Client: My target is a cupin from a Planctomycetaceae bacterium: MALGPVDKTKCTHRTIFPGVDIYTKAGNEMMVSLVEFQPGAVVEEHEHPHEQVGTVVQGRARFIVDGVENVLGPGDMYVIPGGVRHKVVALDEPVTAFDVFHPIREDYL

The starting nanobody is: QVQLQESGGGLVQAGGSLRLSCAVSGIILSEFGMYWYRQAPGKQRELVAIIYRSGKTYYADSAKGRFTISRDNTKNTVYLQMDNLKPEDTAVYYCNAFFLFTQYWGQGTQVTVSS

Consultant: Every structure and binding effect discussed here is computed rather than measured.

Client: Numbering sequentially along each chain, what is the expected outcome of the nanobody changes p.Tyr35Ile, p.Ser54Asn and p.Tyr58Thr? Tyr35 meets target Pro49 and His50, Ser54 grazes target Glu106, and Tyr58 meets target His102 and Pro103.

Consultant: Probably greatly diminished binding, with no reliable pose. Each tyrosine donates or accepts a hydrogen bond at a target histidine, and losing these may matter.

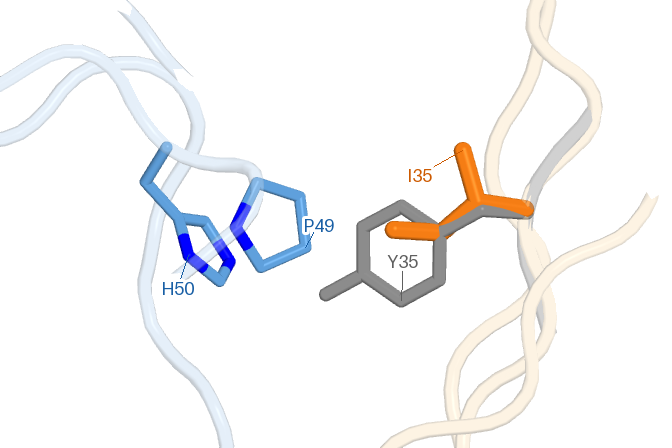
p.Tyr35Ile overlaid on the earlier pose near target Pro49 and His50, with the old side chain gray, the new orange and the target blue. The close-ups each come from a single predicted structure, whose polar contacts are dashed; the text counts only contacts that most of the models share.

Client: Binder Phe98 rests against target His48, Pro49 and His50. Is p.Phe98Asn better or worse than the running best?

Consultant: Predicted binding is worse, and the pose is uncertain. Asparagine probably cannot cover those three rings as phenylalanine does.

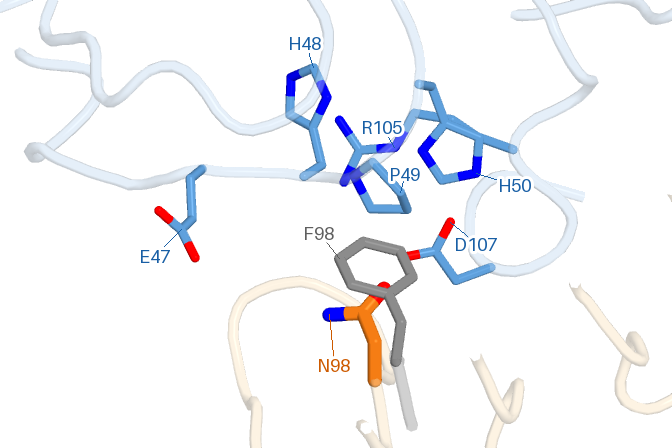
p.Phe98Asn beside target His48, Pro49 and His50.

Client: Does p.Phe98Glu with p.Leu100Phe give the target a stronger partner? Leu100 touches target Arg14, Asp107 and Tyr108.

Consultant: No, a weaker one is expected, with no dependable placement. Glutamate removes the ring and brings negative charge near target Asp107, though either change could be responsible.

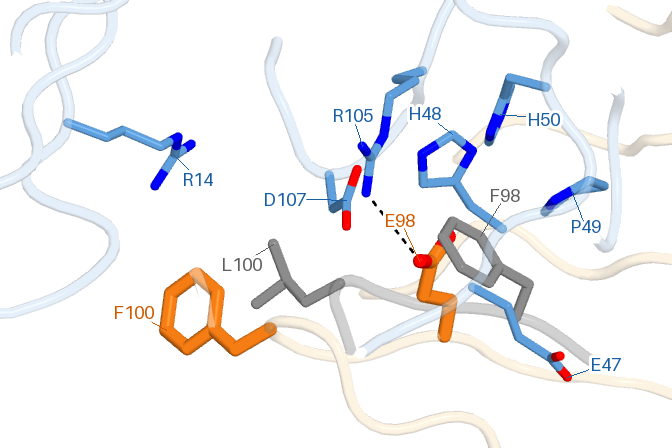
p.Phe98Glu and p.Leu100Phe near target Arg14, His50 and Asp107.

Client: Do p.Gly33Ala, p.Tyr35Arg and p.Leu100Val reduce the hold? Gly33, unlike the other two, only brushes the target, at Glu106.

Consultant: Yes, the modelled hold drops sharply, and no clear pose emerges. Arginine may fit the tyrosine's site poorly, and valine has less reach than leucine.

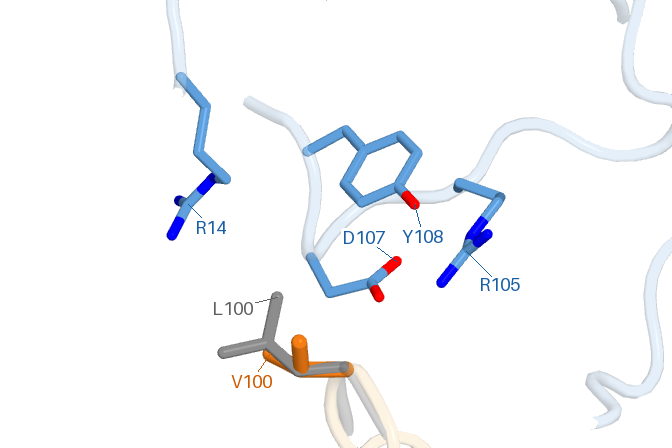
p.Leu100Val overlaid on the earlier pose near target Arg14, Asp107 and Tyr108.

Client: Would I regret ordering p.Phe99Asn with p.Leu100Tyr? Both original residues lean on target Asp107.

Consultant: Probably; predicted binding gets worse. Without a trustworthy pose, I can only suggest that this binder loop, CDR3, loses its fit.

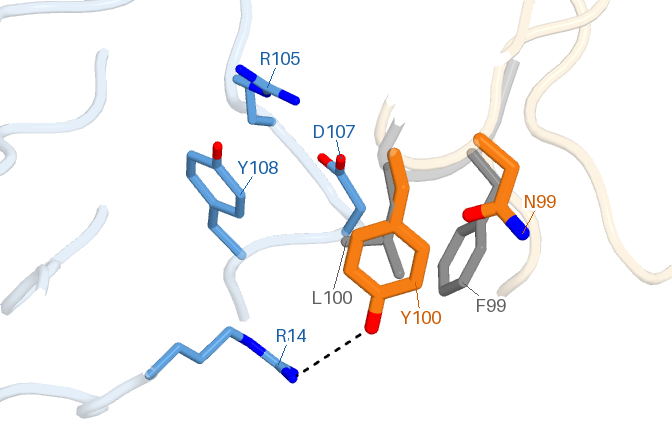
p.Phe99Asn and p.Leu100Tyr near target Arg14, Asp107 and Tyr108.

Client: What should I expect from p.Phe98Ser, replacing the ring against target His48, Pro49 and His50?

Consultant: Much weaker predicted binding, with no settled pose. Serine fares worse than the larger asparagine, suggesting that this space needs filling.

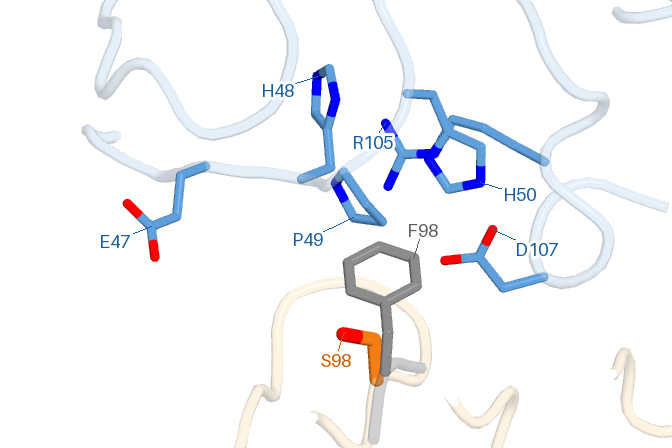
p.Phe98Ser beside target His48, Pro49 and His50.

Client: Binder Gln103 hydrogen-bonds to target Glu47. Tell me whether p.Gln103Ser binds better or worse.

Consultant: Better, by prediction, so it becomes the running best. Serine keeps that bond, while binder Tyr37 gains one to the target's Pro49 backbone and binder Trp105 gains one to Glu47. A shorter side chain may let the framework settle closer.

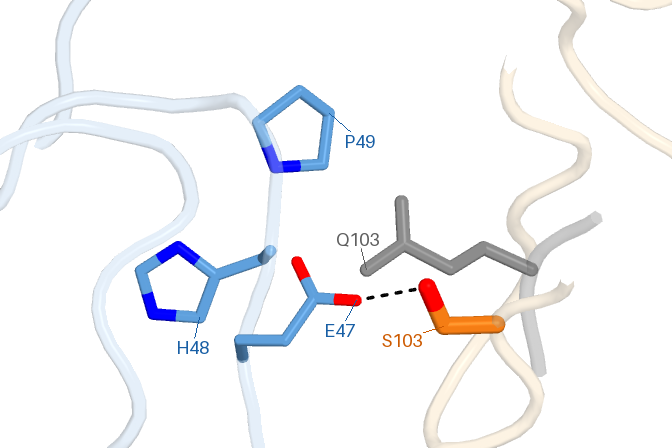
p.Gln103Ser beside target Glu47, His48 and Pro49.

Client: Could you check whether p.Phe101Tyr makes a stronger partner? Phe101 sits against target Ile16, Phe17 and His46.

Consultant: It makes a roughly equivalent one in the predictions, and is not kept. The ring retains its contacts and the hydroxyl bonds to target Tyr108, perhaps only repaying the cost of leaving water.

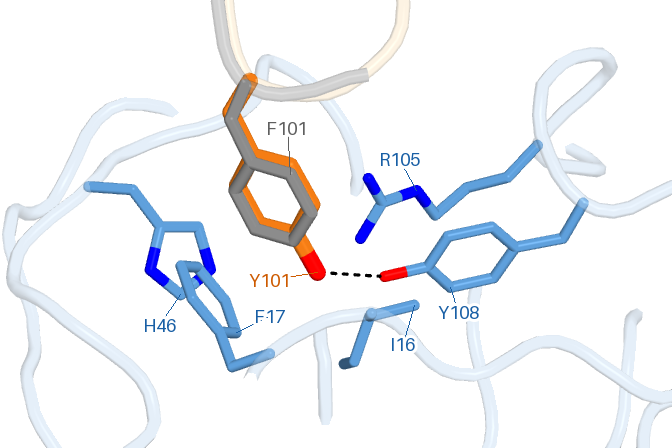
p.Phe101Tyr among target Ile16, Phe17, His46 and Tyr108.

Client: Do p.Arg53Tyr and p.Tyr58Phe loosen the hold? Arg53 lies against target Glu106, and Tyr58 hydrogen-bonds to target His102.

Consultant: Yes, the computed hold is far weaker, and the pose is unresolved. Losing the positive charge beside Glu106, the hydroxyl, or both could explain it.

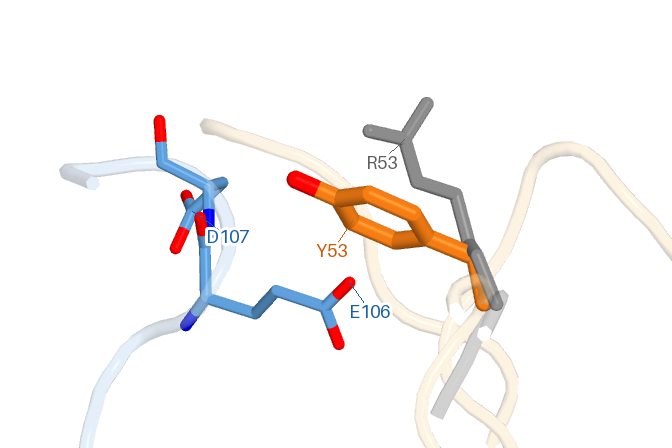
p.Arg53Tyr near target Glu106 and Asp107.

Client: Is p.Phe99Trp with p.Ser103Glu an order I'd regret? Phe99 touches target Asp107, and Ser103 bonds to target Glu47.

Consultant: Probably; expected binding falls steeply, with no credible pose. Glutamate may repel Glu47, and tryptophan may crowd the loop.

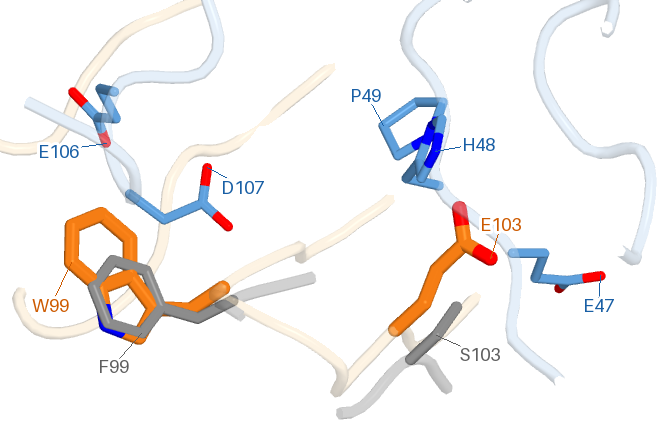
p.Phe99Trp and p.Ser103Glu near target Glu47 and Asp107.

Client: What is the likely outcome of p.Phe98Tyr with p.Phe101Tyr? Phe98 now reaches target Arg105 and Asp107 as well as His48 through His50, and Phe101's neighbors are unchanged.

Consultant: Improved binding is predicted, and both join the running best. Tyr98 hydrogen-bonds to target Arg105 and Asp107, while Tyr101 touches and bonds to target Tyr108. Since p.Phe101Tyr alone is neutral, Tyr98 probably drives the gain, alone or in cooperation.

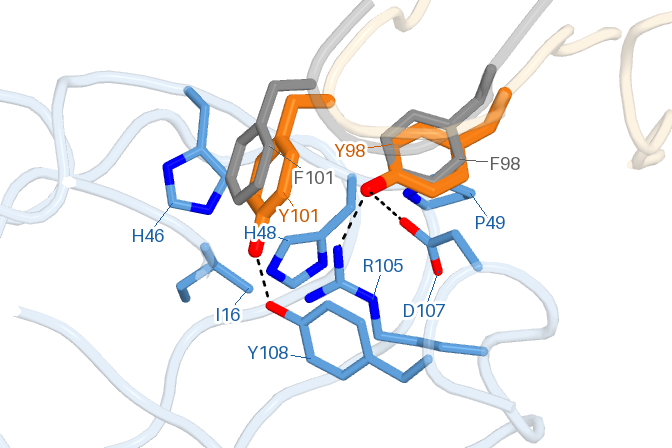
p.Phe98Tyr and p.Phe101Tyr near target Arg105, Asp107 and Tyr108.

Client: Is binding better or worse with p.Tyr35Arg, p.Ile50Tyr and p.Tyr98Asp? Ile50 touches target Pro103, and both existing tyrosines cover target Pro49 and His50.

Consultant: Far worse, as modelled, with no reliable pose. Charged groups probably substitute poorly for the two rings, and position 50 may lack room for one.

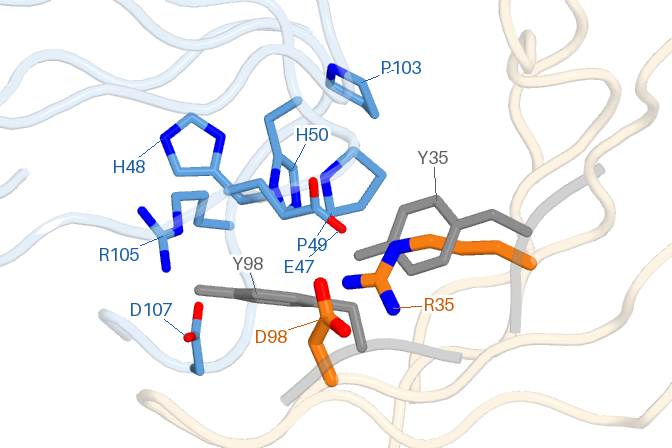
p.Tyr98Asp and p.Tyr35Arg near target Pro49, His50 and Asp107.

Client: Do p.Phe32Ala, p.Tyr35Trp and p.Tyr58Phe make a stronger partner? Phe32 skims target Glu106, Tyr35 bonds to target His50, and Tyr58 now bonds to target Glu29 and His102.

Consultant: No, a much weaker one is predicted, and its placement is unclear. Positions 35 and 58 stay aromatic, so ring shape or the hydroxyls may matter, although Phe32 could also support its own loop.

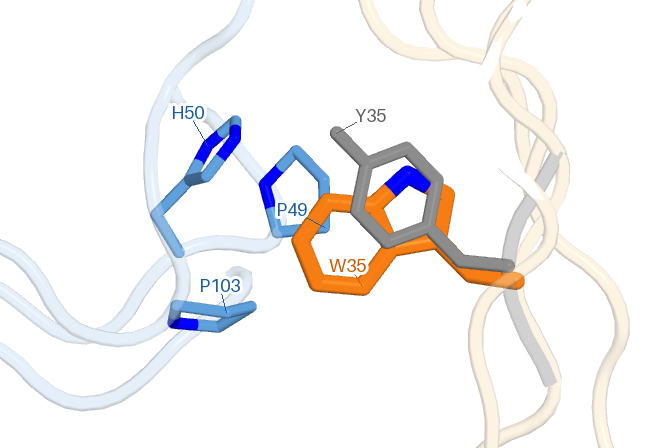
p.Tyr35Trp beside target Pro49, His50 and Pro103.

Client: Do p.Gly33Phe, p.Tyr52Phe and p.Asn96Arg reduce the hold? Gly33's backbone bonds to target Glu106, Tyr52 bonds to the target's Ile104 backbone, and Asn96 touches target Pro49.

Consultant: Yes, the expected hold is greatly reduced, with no convincing pose. Two bulky replacements may clash, and phenylalanine cannot make Tyr52's bond.

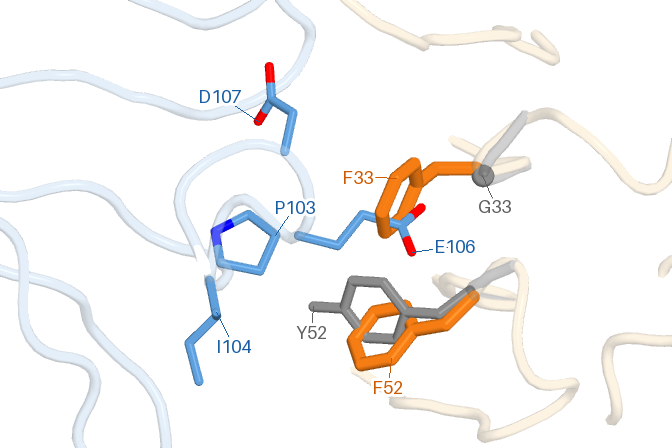
p.Tyr52Phe and p.Gly33Phe overlaid on the earlier pose near target Ile104 and Glu106.

Client: Would I regret p.Tyr98Phe with p.Ser103Thr? The current hydroxyls bond to the target, Tyr98's at Arg105 and Asp107 and Ser103's at Glu47.

Consultant: Probably; computed binding gets much worse. Both replacements still touch the target, but those bonds vanish, and binder Tyr101 stops resting against target Tyr108. The missing bonds are a likely cause, though this trial cannot apportion the loss.

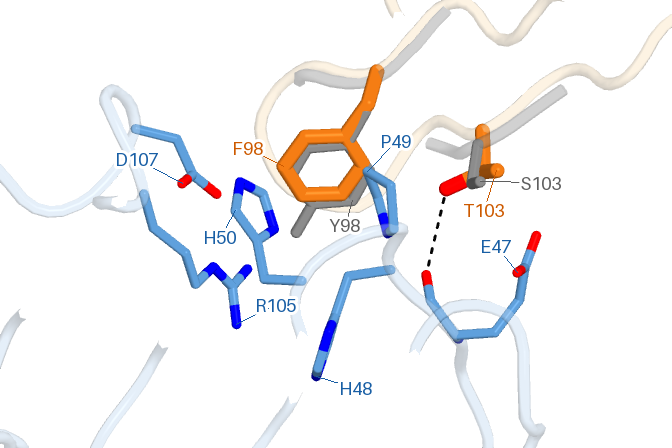
p.Tyr98Phe and p.Ser103Thr near target Glu47, Arg105 and Asp107.

Client: What is expected from p.Ile50Val, p.Ser54Asn and p.Tyr58His? Ile50 meets target Pro103, Ser54 grazes target Glu106, and Tyr58 bonds to target Glu29 and His102.

Consultant: Binding is predicted to improve, and all three enter the running best. Val50 still meets Pro103, Asn54 makes no lasting contact, and His58 touches Glu29 without either bond. Binder Arg53 and Lys64 gain salt bridges to target Glu106 and Glu29 respectively, and binder Tyr52 settles against target Ile104. Smaller side chains may permit this adjustment, but no single change can be credited.

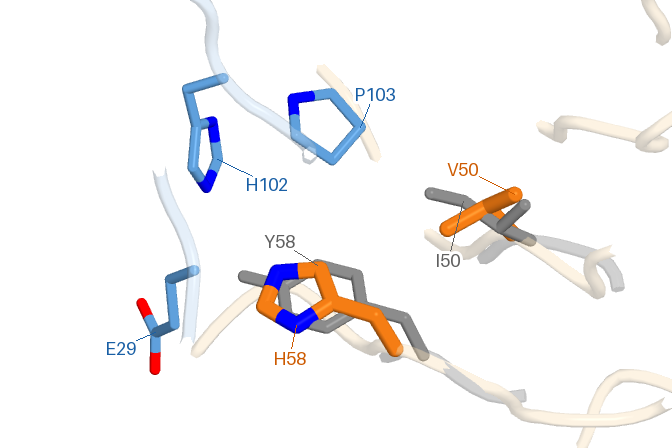
p.Tyr58His and p.Ile50Val near target Glu29, His102 and Pro103.

Client: Is p.Ser103Asn, replacing the serine bonded to target Glu47, better or worse?

Consultant: Far worse for predicted binding. Asparagine bonds to both the side chain and backbone of Glu47, so its own contacts don't explain this. Binder Trp105 loses touch with target Gly83, hinting that the extra bulk displaces the framework.

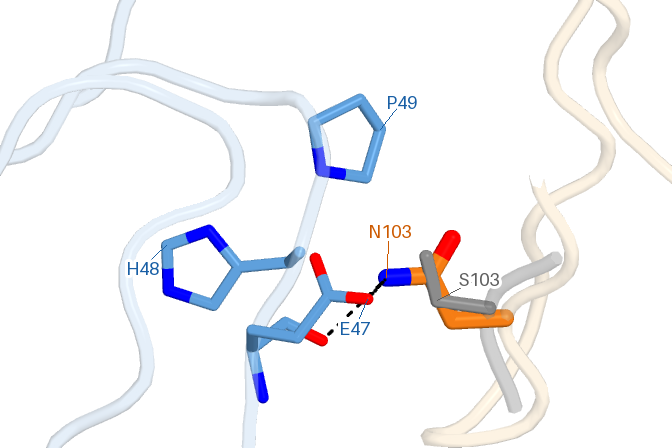
p.Ser103Asn beside target Glu47, His48 and Pro49.

Client: Do p.Tyr52Phe, p.Tyr101Gln and p.Ser103Asp give a stronger partner? The existing residues bond to target Ile104, Tyr108 and Glu47 respectively.

Consultant: No, a far weaker one is expected, with no firm pose. A lost hydroxyl, a lost ring and a negative charge beside Glu47 could each contribute.

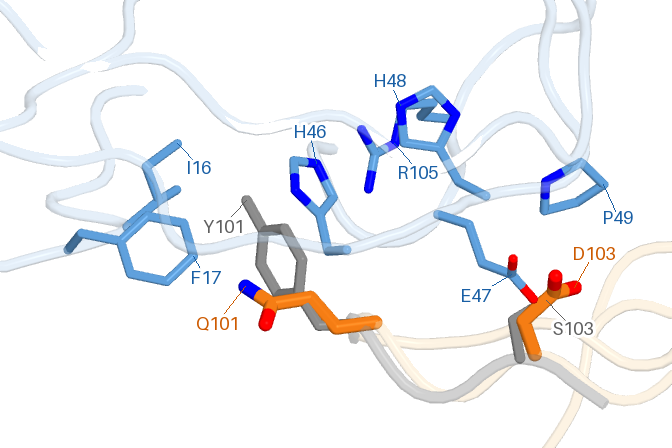
p.Tyr101Gln and p.Ser103Asp near target Phe17, His46 and Glu47.

Client: Does p.Tyr35Met reduce the hold? Tyr35 lies against target Pro49, His50 and Pro103, and bonds to His50.

Consultant: Yes, the modelled hold is much reduced. Methionine touches all three but lacks the bond, and binder Gly33, Tyr52 and Trp105 each lose a contact. Tyrosine's rigid ring and hydroxyl probably help position the wider interface.

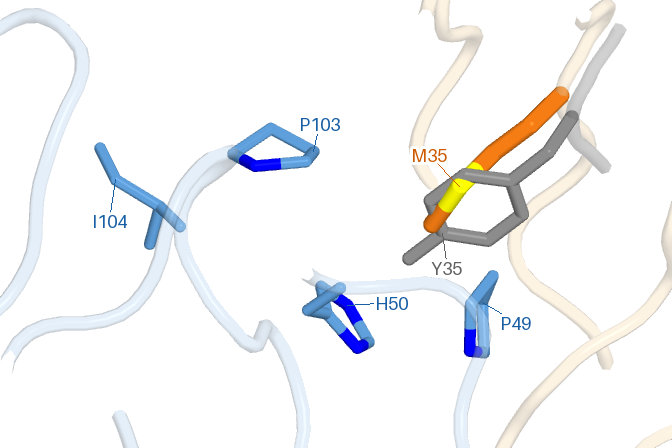
p.Tyr35Met beside target Pro49, His50 and Pro103.

Client: Which design is best overall?

Consultant: The one carrying p.Ile50Val, p.Ser54Asn, p.Tyr58His, p.Phe98Tyr, p.Phe101Tyr and p.Gln103Ser. Its interface is confidently modelled, and its predicted binding is far better than the starting nanobody's: QVQLQESGGGLVQAGGSLRLSCAVSGIILSEFGMYWYRQAPGKQRELVAVIYRNGKTHYADSAKGRFTISRDNTKNTVYLQMDNLKPEDTAVYYCNAYFLYTSYWGQGTQVTVSS

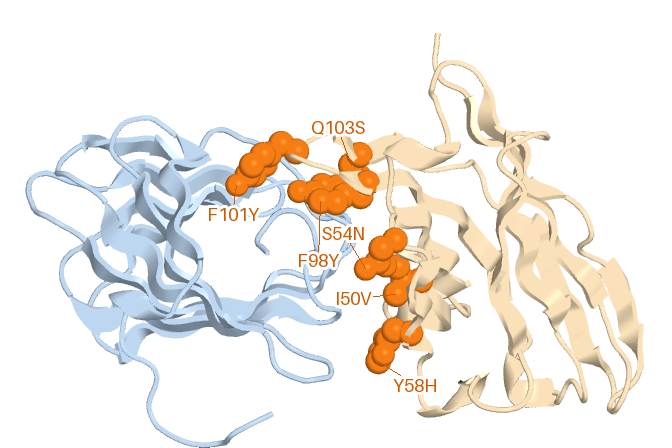
The whole final complex, with the target pale blue, the binder pale orange and the changed side chains as orange spheres.

Client: What does this target want from a binder?

Consultant: The predictions favor tyrosines at binder positions 35 and 98, covering target Pro49 and His50 while hydrogen-bonding to target His50, Arg105 and Asp107. At binder 103 they favor a small serine facing target Glu47, and at 101 either phenylalanine or tyrosine against target Phe17 and His46.

With less certainty, because those changes come in groups, they favor keeping binder Gly33, Tyr52, Arg53, Phe99 and Leu100 along the target's Ile104 to Asp107 loop, with binder Val50 on target Pro103 and binder His58 and Lys64 by target Glu29.

They argue against replacing Tyr35, removing the ring at 98, or putting anything larger or acidic at 103. An extra hydrogen bond alone does not ensure better predicted binding; the surrounding fit apparently has to survive too.